A methionine in the middle of a hydrophobic helix face marks this site on a Staphylococcus recombinase family protein. Other methionines and leucines flank it, and a neighbouring loop offers a proline, an isoleucine and exposed backbone. The structures and outcomes described here all come from computational prediction, and none is a laboratory measurement.

Target sequence: MAKIGYARVSTKEQNLSSQIEYLKSQGVQESLIFTDKGVSGTISPYERNGFKKLLQKARGGDVLVVYKLDRISRKYDDVQKVIRGLQDEGLSFEIGGLPNINTGNELMDKAMTDMLLSLLGY

Starting design, a 64-residue minibinder: QSALEKMRRFLRDSHKFIAEEARRRRERGDDPDDEREFILKHFQKLFKRMRKLNLRSQLREQNQ

Co-folded model of the target and the binder:
Amino acid sequence: MAKIGYARVSTKEQNLSSQIEYLKSQGVQESLIFTDKGVSGTISPYERNGFKKLLQKARGGDVLVVYKLDRISRKYDDVQKVIRGLQDEGLSFEIGGLPNINTGNELMDKAMTDMLLSLLGY
Amino acid sequence: QSALEKMRRFLRDSHKFIAEEARRRRERGDDPDDEREFILKHFQKLFKRMRKLNLRSQLREQNQ
């Protein structure tokens, strides 16, 4: 079980170092931080080189850590796909600014995650 | 019925309540940051209740 981190900036953003510092502060080892620089949040995460490398490294029981939800995507449909797909692989999430959902029941955790994303997406 | 089904029903009802109140706040012209704070505050309360209910269900199963 390891924490894996993801950081992403668009061409107009310059806070990649701050995101990396945040991930380290949350216990993510530098070798397990994956990045995409100059990539818009509207491009599918599955098409991003850094995120693809993260997917190849991730294993069941790992925790994905991101600075904010929009580092995954600016499209809520893409966020739902990523979260559902990684949950199906046995990963959990720690997302800055949001509660960490760990009720002790996998079905309930998925349901509460879906609820939170739905409430915040409108 | 089962404890899991009761928890799912409670979650559905809580989701409806939170969504409807957030919608009313938005239609009133409330600050979007206040809406987000309302959502997160009530979601956190719900999460604590669900975690507690799940722990009780697990303890009951162990004692059977």

The central methionine is the target's M112, on the helix that also presents M108, A111, M115, L116, L119 and L120. The loop runs from G97 to N105. Residues numbered 97 and above always belong to the target, and lower numbers to the binder, which meets the site with two helices. Each design is made from, and compared with, the best one so far, called the template.

The first design carries L11F, on binder helix 1, where the leucine rests against A111, M112 and M115. Predicted affinity is essentially unchanged. The phenylalanine keeps the same partners, and the binder's N54 picks up M108. There seems to be room for a ring here but no reward for it, and the template stays.

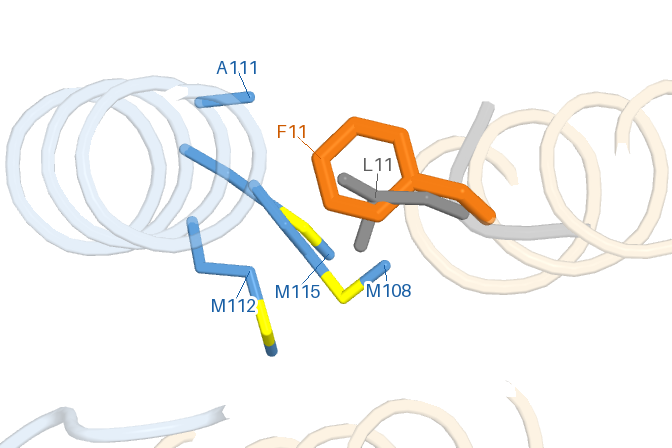
L11F beside target M108, A111, M112 and M115, with the old side chain gray, the new one orange and target residues blue. Here and below, any dashes link polar atoms that lie close in one sampled model; only those that persist from model to model count as bonds in the text.

F43K+Q44N alters adjacent positions on helix 2. F43 sits between the target's loop and helix, touching P99, I101, M112, M115 and L116, while Q44 only grazes P99. The pair is predicted to impair binding and is dropped. No reliable bound arrangement emerges, so new contacts cannot be read. Placing a charged lysine in a hydrophobic hollow is the likely cause, though neither edit is tested alone.

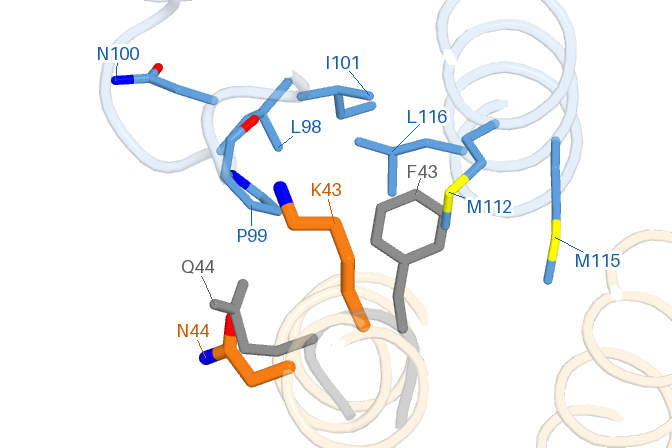
F43K+Q44N overlaid on the template's pose, near target P99, I101, M112, M115 and L116.

A19W replaces a helix 1 alanine that hardly reaches L119. The design scores about level with the template and is not kept. Tryptophan does lie against L119, but the binder's H15 and I18 already cover that leucine, so further burial may be worth little.

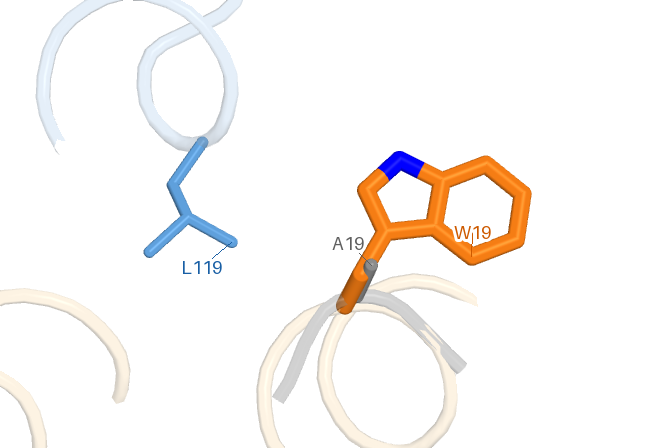
A19W next to target L119.

In F10H, the edited residue is a helix 1 phenylalanine with no consistent target contact. This edit is predicted to stabilize the complex, and the design becomes the template. Histidine makes no consistent contact either, so the interface does not explain the gain. A more polar side chain may suit this spot, or shift how the binder's helices sit together.

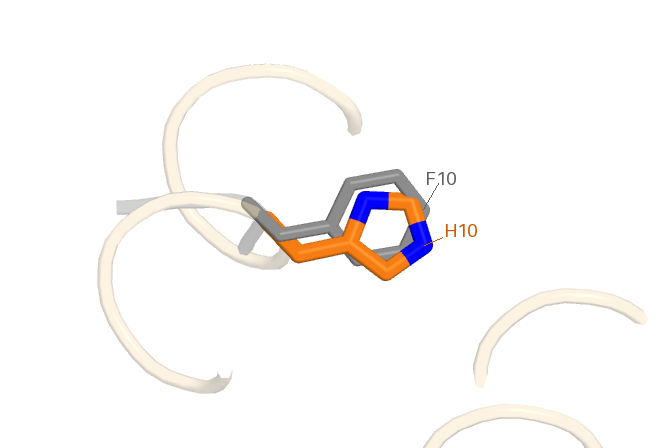
F10H, with no target residue near enough to be drawn.

M7L changes a helix 1 methionine that, in the current template, just brushes M108. Predicted affinity decreases, and M7 is retained. Leucine actually sits more fully against M108, so added contact is no guarantee of a better design. Its branched, less flexible side chain may fit the surroundings less easily.

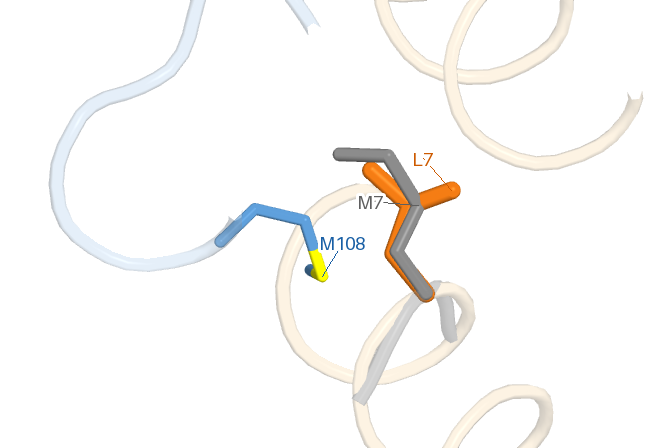
M7L beside target M108.

F47Y adds a hydroxyl to the helix 2 ring that lies on I101, N102, T103 and M112. The score hardly moves, so the template stands. Tyrosine keeps those contacts and hydrogen bonds to the backbone of N100 and N102, while the binder's R51 also bonds to the N102 backbone. The new bonds may only repay the cost of taking these polar groups out of water.

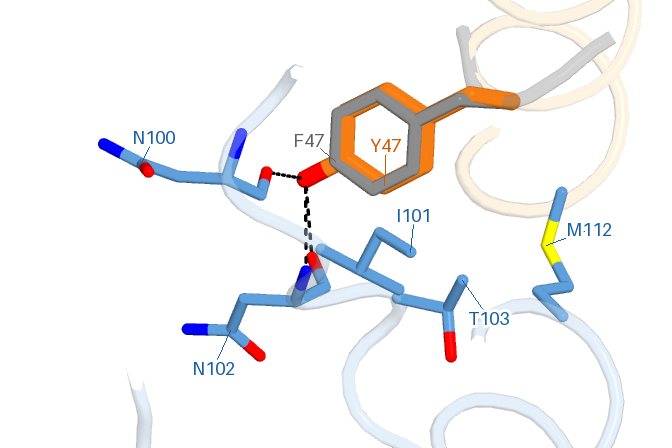
F47Y against target N100, I101, N102, T103 and M112.

I39V+Q44M combines edits on helix 2, where I39 contacts L119 and Q44 skims P99. Binding is predicted to stay much the same, and neither edit is carried forward. Valine reaches both L119 and L120, and methionine settles onto P99. These contacts at the rim may be worth little, or the two edits may offset each other.

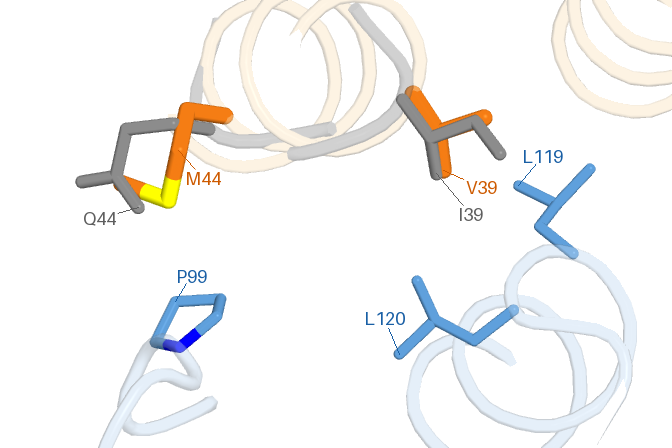
I39V+Q44M with target P99, L119 and L120.

L11A+R51Y involves both helices: L11 lies against A111, M112 and M115, and R51 against T103. The combination is predicted to destabilize the complex severely and is discarded. The binder no longer has a dependable position on the target. Alanine would leave a gap over the methionines, and tyrosine cannot offer the loop the long, flexible hydrogen bond donor that arginine does. Either loss, or both, could be responsible.

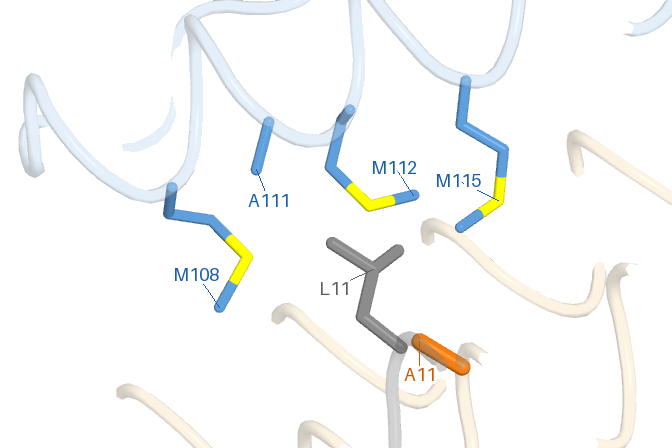
The L11A edit of this pair, facing target M108, A111, M112 and M115.

I39L swaps the isoleucine touching L119 for its isomer. The design is inferior by the score, so I39 stays. Leucine still touches L119, and the contacts offer no explanation. Since valine was tolerated, albeit alongside Q44M, this position may prefer a side chain that branches at the beta carbon.

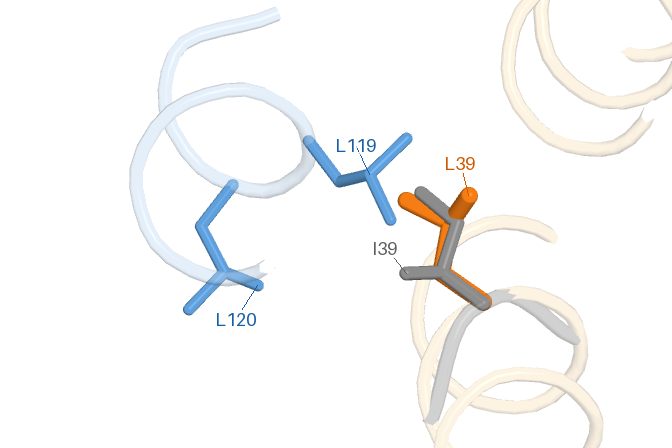
I39L near target L119 and L120.

M50I edits a helix 2 methionine whose partner in the template is M112. Predicted affinity increases, and this design takes over as the template. Isoleucine touches T103 and M108 as well as M112, and on helix 1 both L4 and L11 gain contact with M108. The compact, branched side chain probably fits the junction of the target's loop and helix better, letting the binder close around M108.

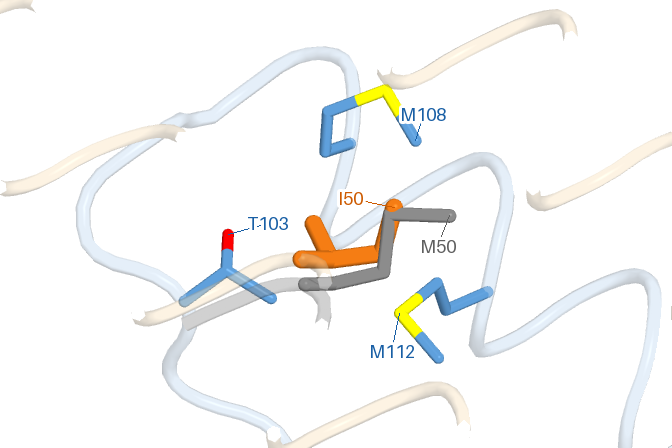
M50I among target T103, M108 and M112.

Q44R+L46V takes the glutamine at the fringe of P99 together with a helix 2 leucine that rests on M112 and M115. Predicted binding neither gains nor loses appreciably, and the template is unchanged. Arginine finds no lasting partner, and the shorter valine keeps M112 but gives up M115. Coverage of M115 by the binder's L11, H15 and F43 may make that loss affordable.

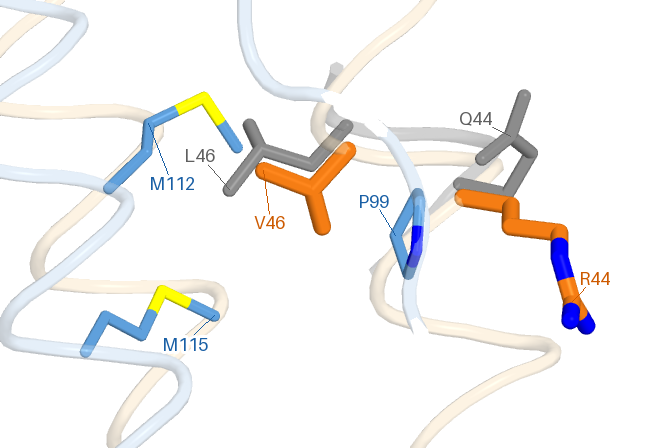
Q44R+L46V with target P99, M112 and M115.

H42N concerns a helix 2 histidine that has no regular contact with the target. The design ties with the template, more or less, and is set aside. Asparagine also stays clear of the target, as fits a polar exchange outside the interface.

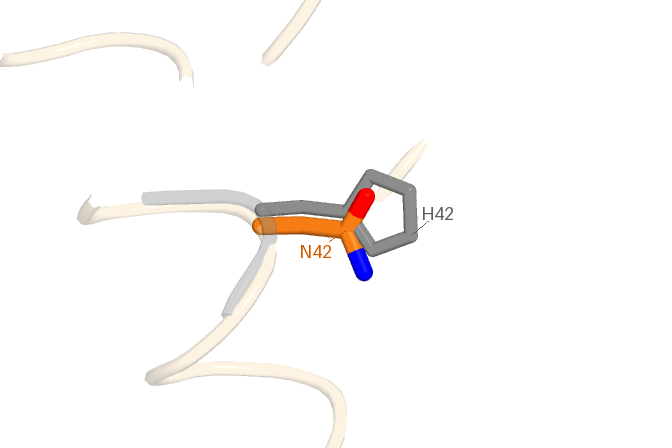
H42N, with no target residue within drawing range.

Q44R is then made alone, again replacing the glutamine that grazes P99. There is no clear effect on predicted affinity, and Q44 remains. Arginine brushes G97 and P99 without engaging them, and this stretch of loop has no acidic side chain to pair with its charge.

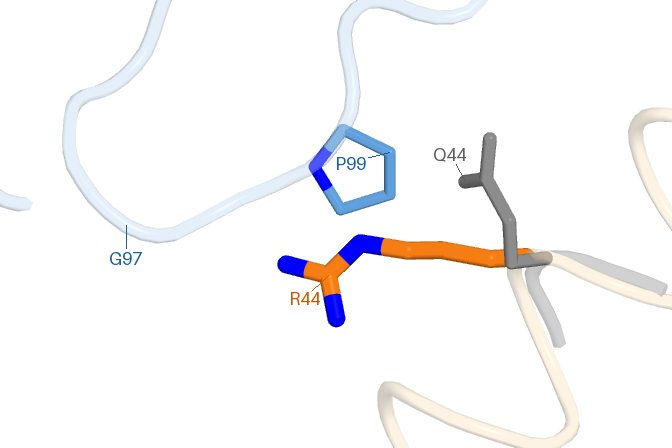
Q44R near target G97 and P99.

L46V by itself shortens the leucine lying on M112 and M115. The complex is predicted to be about as stable as before, and the edit is not adopted. Valine again holds only M112. The two single edits thus show that the flat result of Q44R+L46V did not hide a gain cancelled by a loss.

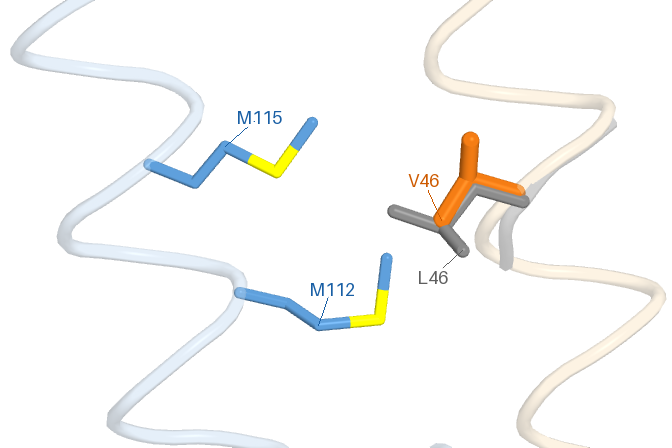
L46V beside target M112 and M115.

L11I+Q44R pairs the same arginine, at the edge of P99, with an edit to the leucine that now spans M108, A111, M112 and M115. By the score the design is on a par with the template, which stays. Isoleucine retains only M112, the binder's R8 gains contact with M108, and arginine barely reaches P99. As Q44R alone is neutral, L11I appears roughly neutral too, perhaps because R8 makes up some of the lost packing.

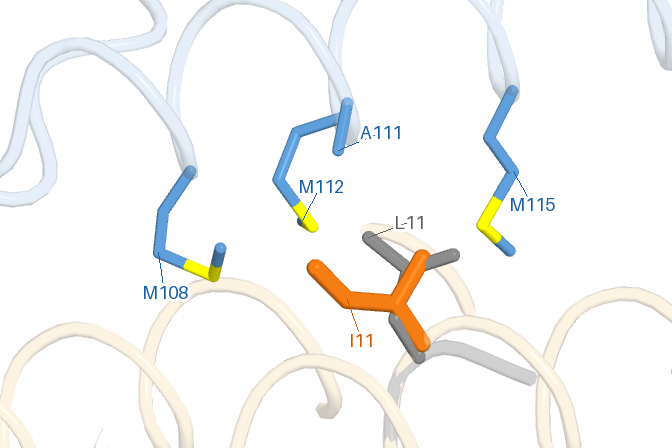
The L11I edit of this pair, with target M108, A111, M112 and M115.

L11I+F47L again edits the leucine across M108, A111, M112 and M115, this time with the phenylalanine on I101, N102, T103 and M112. The pair is predicted to improve binding and becomes the template. I11 touches just M112, and L47 keeps I101 and M112. The binder's R36 loses L120 and I50 loses M112, but R51 gains hydrogen bonds to the N100 backbone and to N102. Removing the ring plausibly gives the arginine better access to the loop. The earlier neutral showing of L11I points toward F47L, but that edit is never made alone, and the gain may need both.

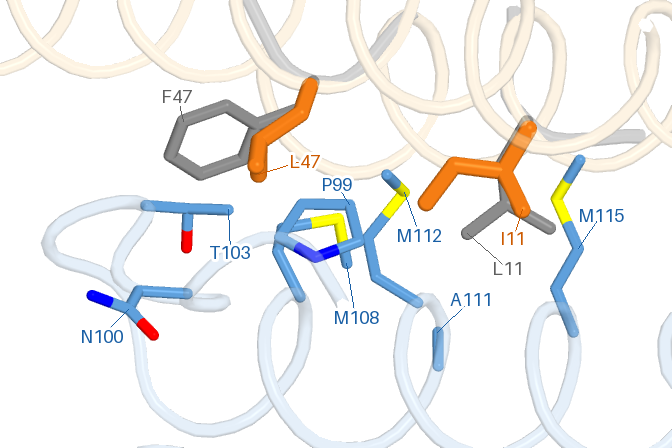
L11I+F47L near target N100, T103, M108, M112 and M115.

That design is the best overall. It carries F10H+L11I+F47L+M50I, has a confidently modelled interface, and is far superior to the starting design by the score.

Final design: QSALEKMRRHIRDSHKFIAEEARRRRERGDDPDDEREFILKHFQKLLKRIRKLNLRSQLREQNQ

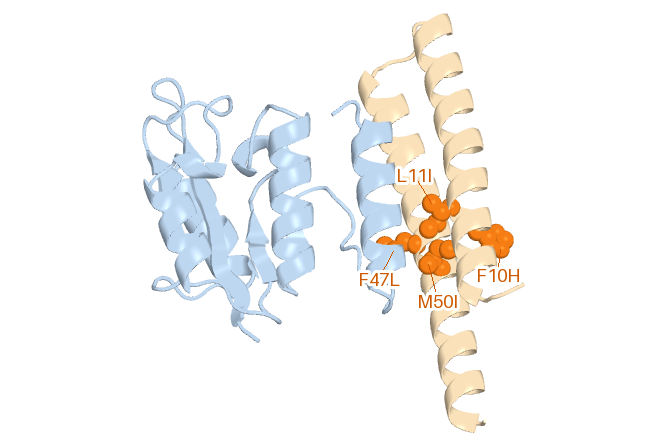
The final complex, with the target pale blue, the binder pale orange and the side chains that differ from the start as orange spheres.

For this target, the predictions favor hydrophobic cover over the methionines and hydrogen bonds along the loop. The aromatic F43 occupies the centre, between P99, I101, M112, M115 and L116. Around it, M112 suits medium aliphatic side chains: isoleucine at 11 together with leucine at 47, and leucine or valine at 46. Isoleucine at 50 bridges T103 and M108, while L4, M7 and R8 also cover M108, and H15, I18 and I39 cover L119. At the loop, R51 bonds to N100 and N102, and N54 to the backbone of T103 and G104. Away from the target, histidine is favored over phenylalanine at 10.

The predictions argue against leucine at 7 or 39. They also caution against a charge at 43, alanine at 11 and tyrosine at 51, though each of those is seen only within a pair. Extra bulk at 11 or 19, a hydroxyl at 47, and the edits tried at 42 and 44 bring no predicted benefit, so fit appears to matter more here than simply adding contact.